The target is a CBS domain-containing protein from the Terrabacteria group.

Target sequence: MASTLEVMQLTDVMSTTLVAVSPETRIGEAARKMVDSDVGAAIVLAPGDELVGVITERDLMRCVSEGIEPNRPVSDRMTRHVLTASPTTELAEAMALMVDGHFRHLPVVNDEGNVIGLASMRDLMAYTSLRLRHGSLGSDDDLDPAEVIATIHRMRTGAA

Starting minibinder sequence: DDEEYIERVLRLLRIFLELVQRLSSQAASEVQSAKVNEVEERFERLIRRSEREESLEALRDAAEDLLFAIFRIIDDAFDELEEEEEEREREQ

This is the structural model for those sequences.
């Protein structure tokens, strides 16, 4: 009961650093863009900015392990049938969607249908851990952006 | 206050435990069941510590360690589900 009044929403934690590619973008180029922007996933937009997929670091690692040529299009390996959430979706609800749907990245779409952010299970967990560390789970406390980035980096690399 | 904060932390951990239980059951893995049981026991110990332990820093450290353990189980369960889907596709 009291937890719903202090539950964080996706707009509080989502990444607004969006890497977008087309279905025809080469897998190698998508990987390069993701590394350059330090993101774990890219959204795939068809003409008219229609969201048609998500391609992730794990998808790219799978391509390497299977010997898939980096010049093949992302549409060959992207996740289709992308479920999305609103910026007001609560953190726990977003995590449940990811668990039930077996995906780790959730595009955030505004009322106009535009993708405005991307939530990841790892980033949500990192944000939660940082808020726990600083003794606050409320929405009004200022977090140091440098600490948020460092926490995400530690979870991505496994470094303390 | 500190008591209210600890109650919120424990509620949050319970939510994550429910999520990992749900995800692990979908993977149909006996290994995941053992890992889930271990973190459940750690959660129960954390609850008992919170009723006696007055050091907020020690409780925060324990809660964070438990949260990371839960997150690793979630990652492993996702990997197992993806592996099962890939194997099923290859057998078609």
């Amino acid at each position: 009961m009291a937890s719903t009044l202090e539950v964080m929403q996706l707009t509080d934690v989502m990444s607004t650093t969006l890497v977008a590619v087309s279905p025809e973008t080469r897998i190698g180029e998508a990987a390069r863009k993701m590394v350059d922007s330090d993101v774990g996933a890219a959204i795939v937009l068809a003409p008219g900015d229609e969201l048609v997929g998500v391609i992730t670091e794990r998808d790219l690692m799978r391509c390497v392990s299977e010997g898939i040529e980096p010049n093949r299009p992302v549409s060959d390996r992207m996740t289709r049938h992308v479920l999305t959430a609103s910026p007001t979706t609560e953190l726990a609800e977003a995590m449940a969607l990811m668990v039930d749907g077996h995906f780790r990245h959730l595009p955030v779409v505004n009322d106009e249908g535009n993708v405005i952010g991307l939530a990841s299970m790892r980033d949500l967990m990192a944000y939660t851990s940082l808020r726990l560390r600083h003794g606050s789970l409320g929405s009004d406390d200022d977090l140091d952006p440098a600490e948020v980035i460092a926490t995400i980096h530690r979870m991505r690399t496994g470094a303390a | 206050d500190d008591e209210e904060y600890i109650e919120r932390v424990l509620r949050l951990l319970r939510i994550f435990l429910e999520l990992v239980q749900r995800l692990s059951s979908q993977a149909a893995s006996e290994v995941q069941s053992a890992k889930v049981n271990e973190v459940e026991e750690r959660f129960e110990r954390l609850i008992r510590r919170s009723e006696r332990e007055e050091s907020l820093e020690a409780l925060r450290d324990a809660a964070e360690d438990l949260l990371f353990a839960i997150f690793r189980i979630i990652d492993d369960a996702f990997d197992e589900l993806e592996e099962e889907e890939e194997e099923r596709e290859r057998e078609q």

All structures and binding outcomes described here were predicted computationally, and none has been measured.

## Mutant 1: L12Y and F71L

The binder was changed by L12Y and F71L, and predicted binding weakened. In its first helix, Leu12 had rested against target Thr128 and Leu137, whereas the tyrosine lay against target Met8, perhaps too large for the original spot. In the third helix, Leu71 kept the phenylalanine's contacts with target Met125 and Met155. That made position 12 the likelier cause, though the mutations were not separated. Neither was kept.

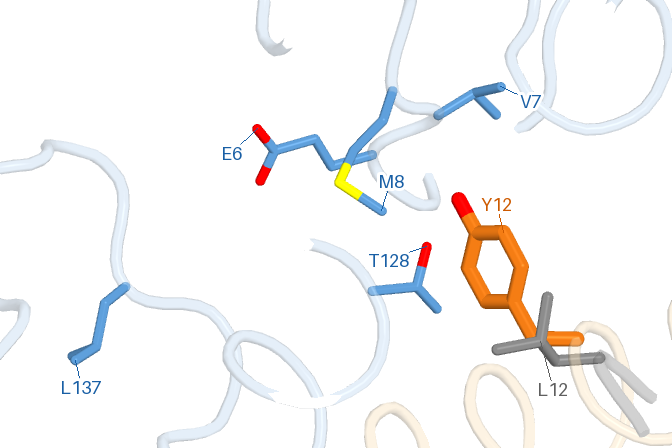
L12Y, with the old side chain in gray, the new one in orange and target residues, including Met8, Thr128 and Leu137, in blue. Only one of the repeated predictions is pictured each time, with dashes for its possible hydrogen bonds; the text follows the consensus of the predictions, so the two can differ.

## Mutant 2: L23Y and D75W

The L23Y/D75W mutant was predicted to associate less readily than the parent sequence and was dropped. Binder Tyr23 only grazed target Val99, where leucine had sat snugly. Binder Trp75 lay against target Arg104 and Arg122, making more contact than the aspartate had. The looser fit at Val99, or the bulk of an indole among the arginines, may have outweighed that gain.

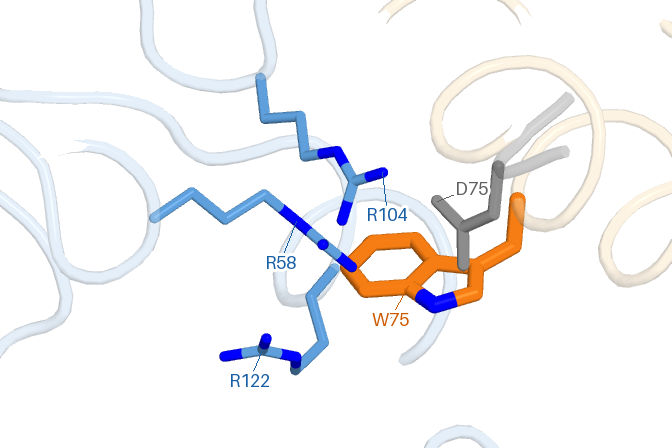
D75W beside target Arg58, Arg104 and Arg122.

## Mutant 3: L23R and E64N

For this binder, L23R with E64N was predicted to be neutral, so the parent sequence stood. Binder Arg23 still met target Val99 and also reached His102; arginine's long aliphatic stem can partly stand in for leucine. Binder Asn64 traded a salt bridge to target Arg133 for a hydrogen bond to Ser129. Gains and losses elsewhere appeared to balance as well.

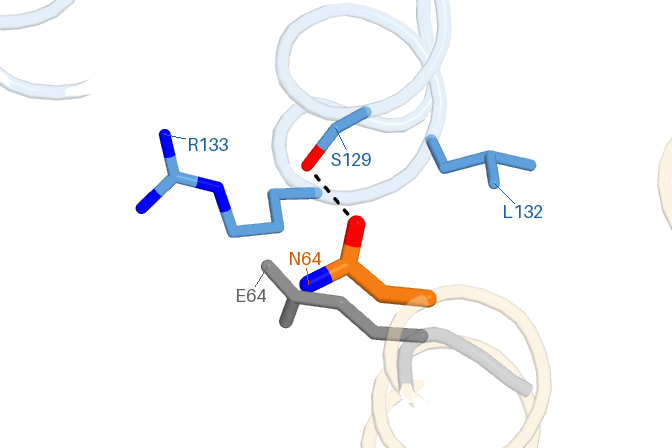
E64N near target Ser129, Leu132 and Arg133.

## Mutant 4: F71Y and L81I

Introducing F71Y and L81I enhanced predicted binding, and this mutant became the parent sequence. Binder Tyr71 retained target Met125 and Met155 and extended to Met121 and Arg122. A phenol suits such a site, offering a ring to the methionines and a polar tip toward more exposed surroundings. Binder Ile81 touched target His102 as leucine had, while binder Phe16 and Leu67 gained contact with target Met125. The contacts pointed toward the tyrosine, but the credit belonged to the pair.

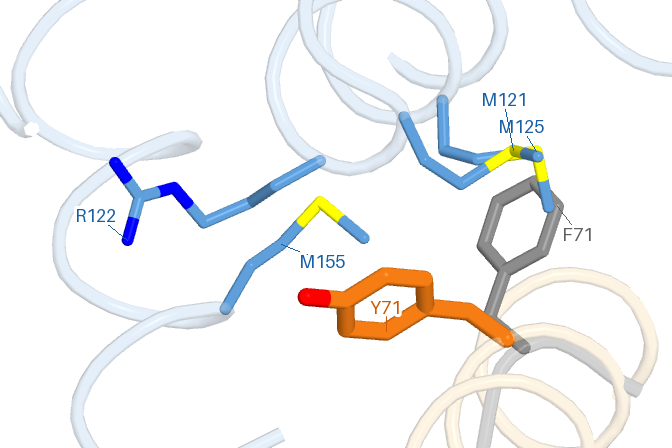
F71Y among target Met121, Arg122, Met125 and Met155.

## Mutant 5: R22Y and E64D

With R22Y and E64D, the binder was expected to engage the target less readily, and both mutations were discarded. Binder Tyr22 touched target Val99, but offered Asp100 a hydrogen bond in place of arginine's salt bridge. Binder Asp64 preserved the glutamate's links to target Ser129, Arg133 and Arg154, although nearby binder Phe68 lost touch with that serine. Losing the charge pair was a plausible cause, but the shorter acid could have contributed.

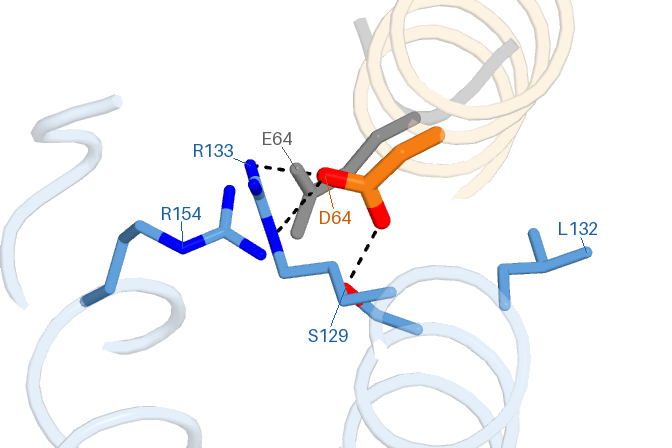
E64D with target Ser129, Arg133 and Arg154.

## Mutant 6: R11K and D75N

R11K and D75N together made little difference to computed binding and were not retained. Binder Lys11 lost the arginine's salt bridge to target Glu6. Binder Asp75, which in this parent sequence paired with target Arg58 and Arg104, gave way to an amide that hydrogen-bonded to Arg104. These charge pairs seemed dispensable, perhaps because other binder acids already served the same basic patch.

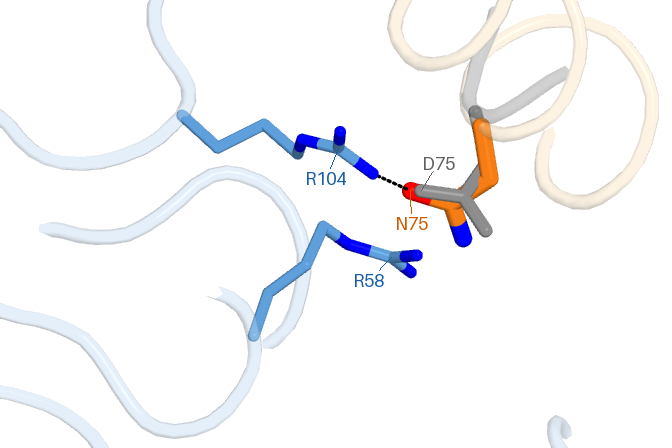
D75N facing target Arg58 and Arg104.

## Mutant 7: L23I and F78D

The binder received L23I and F78D, and predicted binding fell sharply, so the parent sequence stayed. The complex could not be modelled reliably, leaving no new contacts to inspect. Previously, binder Leu23 had touched target Val99, and binder Phe78 had nestled against target Val99, His102, Phe103 and Arg104. Replacing that ring with a small, strongly hydrated carboxylate probably removed an anchor, although a cost from the β-branched isoleucine could not be excluded.

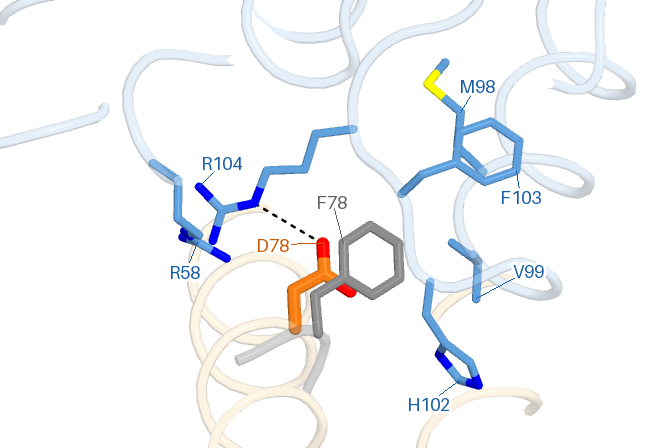
F78D with target Val99, His102, Phe103 and Arg104.

## Mutant 8: R8V and E82Y

The R8V/E82Y mutant was modelled as associating about as readily as the parent sequence and was set aside. Binder Val8 found target Leu5, where arginine had made only glancing contacts nearby. Binder Tyr82 leaned on target Arg62 but gave up the glutamate's salt bridges to Arg62 and Arg104. A hydrophobic gain may have offset an electrostatic loss, or both may have been minor.

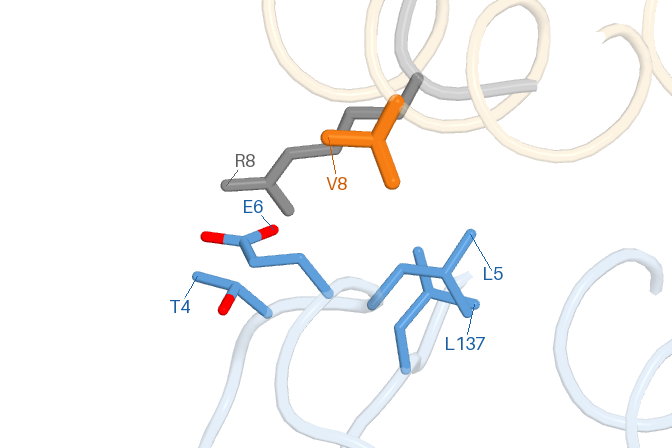
R8V near target Thr4, Leu5, Glu6 and Leu137.

## Mutant 9: I74M

On its own, I74M greatly helped predicted binding and was carried forward. Binder Ile74 had made no consistent contact, whereas methionine reached target Met121. A helical turn away, binder Phe78 also gained target Met98. The longer, unbranched side chain probably filled space in this methionine-rich surface that isoleucine could not reach, and methionine is also generally more comfortable in a helix.

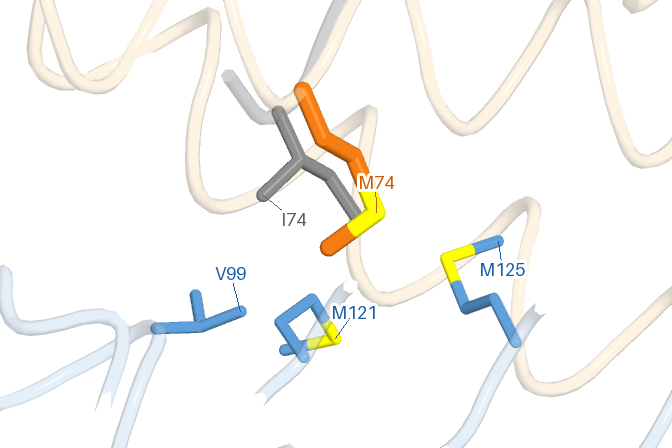
I74M with target Val99, Met121 and Met125.

## Mutant 10: A63V

The binder was altered by A63V, with no net effect on predicted binding, and alanine stayed. Valine settled against target Leu132, which alanine had only brushed. However, binder Leu12 and Phe16 lost target Thr128, while Phe16 picked up target Leu91. The added bulk seemed to redistribute packing without improving it.

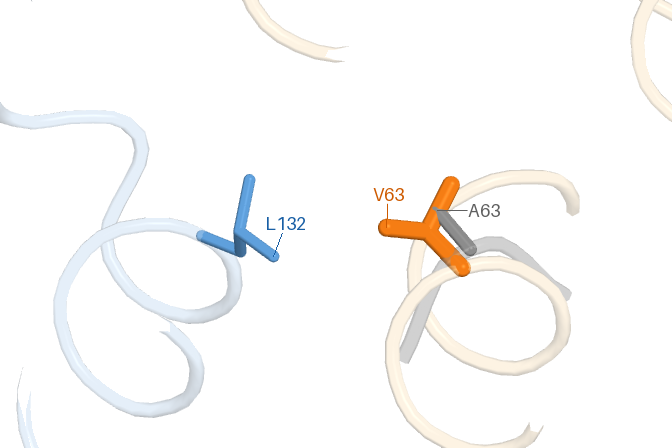
A63V beside target Leu132.

## Mutant 11: R8Y and E86R

Carrying R8Y and E86R, the mutant was expected to bind about as well as the parent sequence, which remained in place. Binder Tyr8 met target Leu5, as valine had. Binder Arg86 still touched target Arg62, but a salt bridge became a pairing of like charges. The original glutamate had itself sat near target Glu66, so the mutation may have exchanged one repulsion for another.

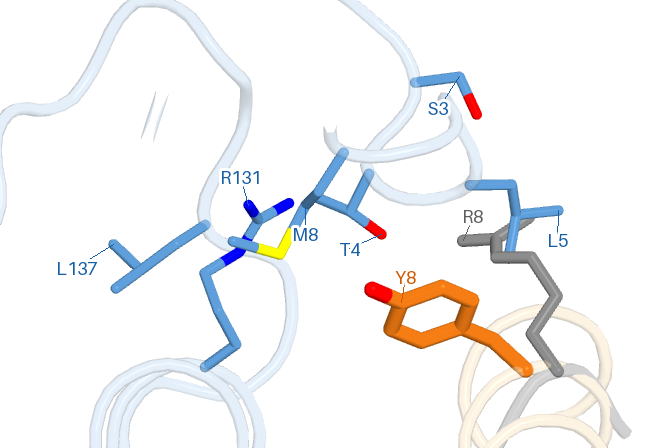
R8Y near target Ser3, Leu5 and Leu137.

## Mutant 12: L12V and Y71N

L12V combined with Y71N was neutral in the prediction and was not adopted. Binder Val12 kept target Leu5 but lost Thr128. Binder Asn71 held on to target Met125 and Met155 while releasing Arg122, which formed a salt bridge with binder Asp75. That may have compensated for the missing ring; in this background, an aromatic residue at position 71 did not appear essential.

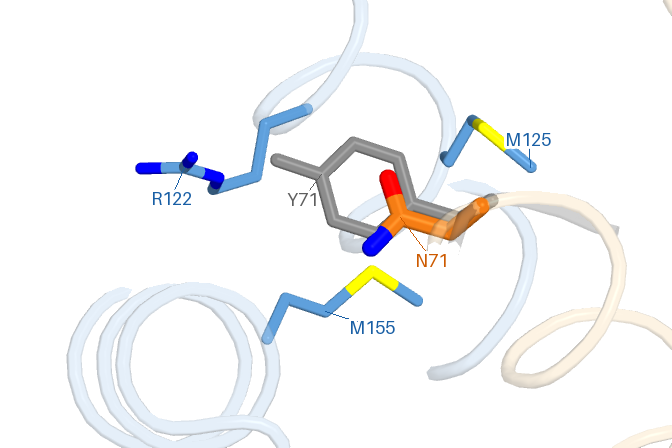
Y71N among target Arg122, Met125 and Met155.

## Mutant 13: Y5S and F16Y

Making Y5S and F16Y left computed binding much the same, and neither was kept. Binder Ser5 gave up the tyrosine's hydrogen bond to the backbone of target Leu132, along with its contacts at Gly135 and Leu137. Binder Tyr16 preserved the ring's packing against target Met95, Met125 and Thr128 and added a hydrogen bond to that threonine, possibly making up the loss.

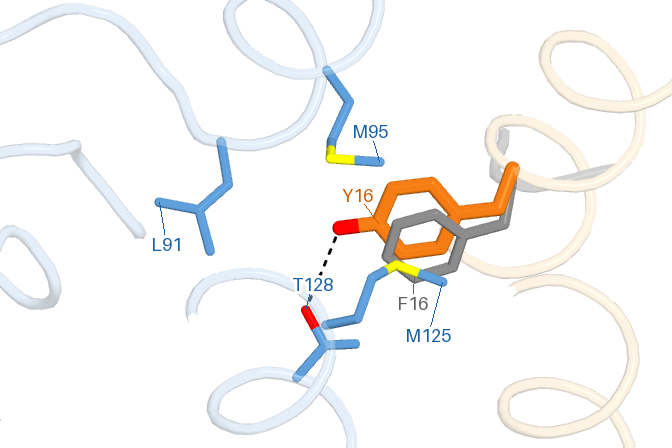
F16Y with target Leu91, Met95, Met125 and Thr128.

## Mutant 14: E64Y and D75T

The E64Y/D75T mutant was predicted to associate about as readily as the parent sequence and did not replace it. Binder Tyr64 lay along target Ser129, Arg133 and Arg154 and hydrogen-bonded to the last, apparently substituting for the glutamate's salt bridges. Binder Thr75 scarcely reached target Arg104, but binder Glu82 switched its salt bridge from target Arg62 to Arg58, perhaps covering for the lost aspartate.

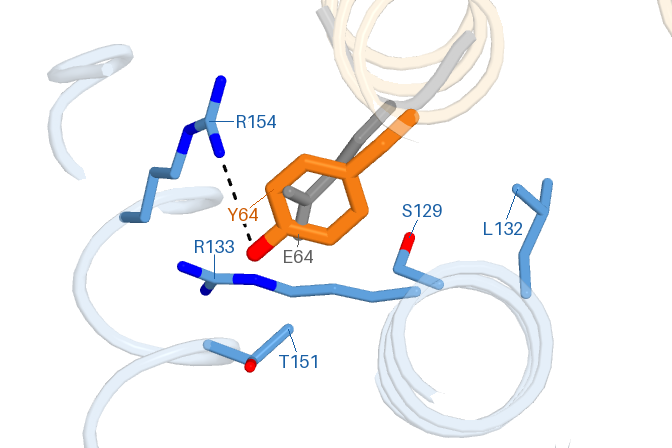
E64Y alongside target Ser129, Arg133 and Arg154.

## Mutant 15: L12V and L67I

Pairing L12V with L67I helped predicted binding, and both were kept. Binder Val12 now sat against target Thr128 and Leu132, leaving target Leu5 to binder Ile15, while binder Glu4 and Arg11 gained target Met1 and Ser3, respectively. Binder Ile67 retained target Ser129 but lost Met125 and Thr128, so its own contacts did not explain the improvement. Since L12V had been neutral alongside Y71N, the benefit may have depended on this pair letting the first helix settle differently.

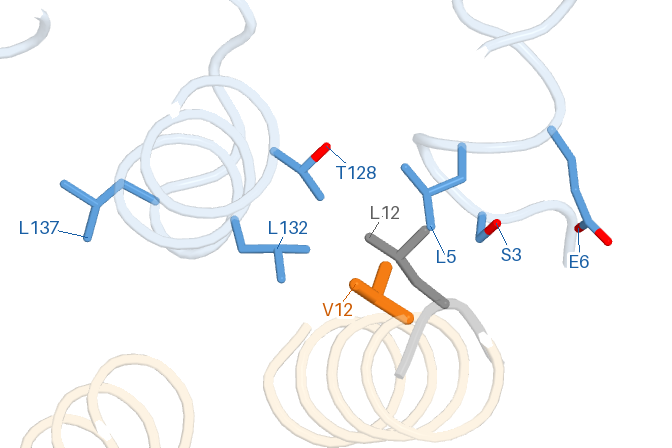
L12V with target Leu5, Thr128 and Leu132.

## The resulting binder

The best design overall carried L12V, L67I, F71Y, I74M and L81I. It was predicted to bind far better than the starting sequence, with a confidently modelled interface.

Final sequence: DDEEYIERVLRVLRIFLELVQRLSSQAASEVQSAKVNEVEERFERLIRRSEREESLEALRDAAEDLIFAIYRIMDDAFDEIEEEEEEREREQ

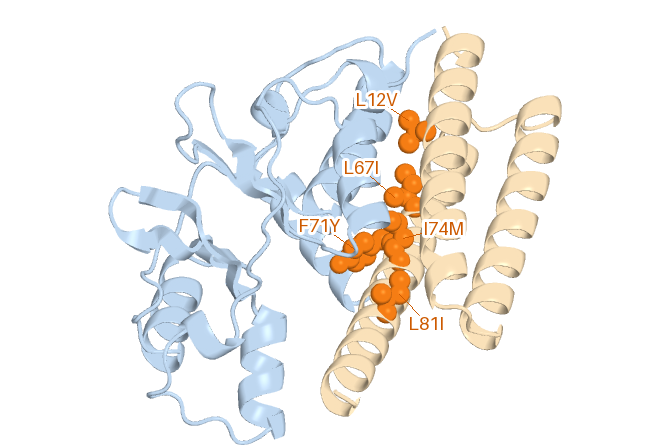
The final complex, with the target in pale blue, the binder in pale orange and side chains that differ from the start as orange spheres.

## What this target wants

The predictions favored a hydrophobic face built from the binder's first and third helices. The clearest preference was for a long, flexible methionine at position 74, reaching target Met121. Binder Phe78 appeared to anchor the patch around target His102 and Phe103, while an aromatic ring at 16 and leucines at 19 and 23 covered target Met95 and Val99. Tyrosine at 71 with isoleucine at 81, and valine at 12 with isoleucine at 67, were favored as pairs.

Around this core, binder acids at 64, 75, 79, 82 and 86 met target arginines, and binder Arg22 paired with target Asp100. Much of this rim was forgiving: positions 64, 75, 82 and 86 each lost their negative charge in mutants with little change in predicted binding.

Above all, the predictions argued against aspartate in place of the ring at 78. They also cautioned against tyrosine at 12, 22 or 23 and tryptophan at 75, though each of these mutations, like F78D, was seen only alongside another.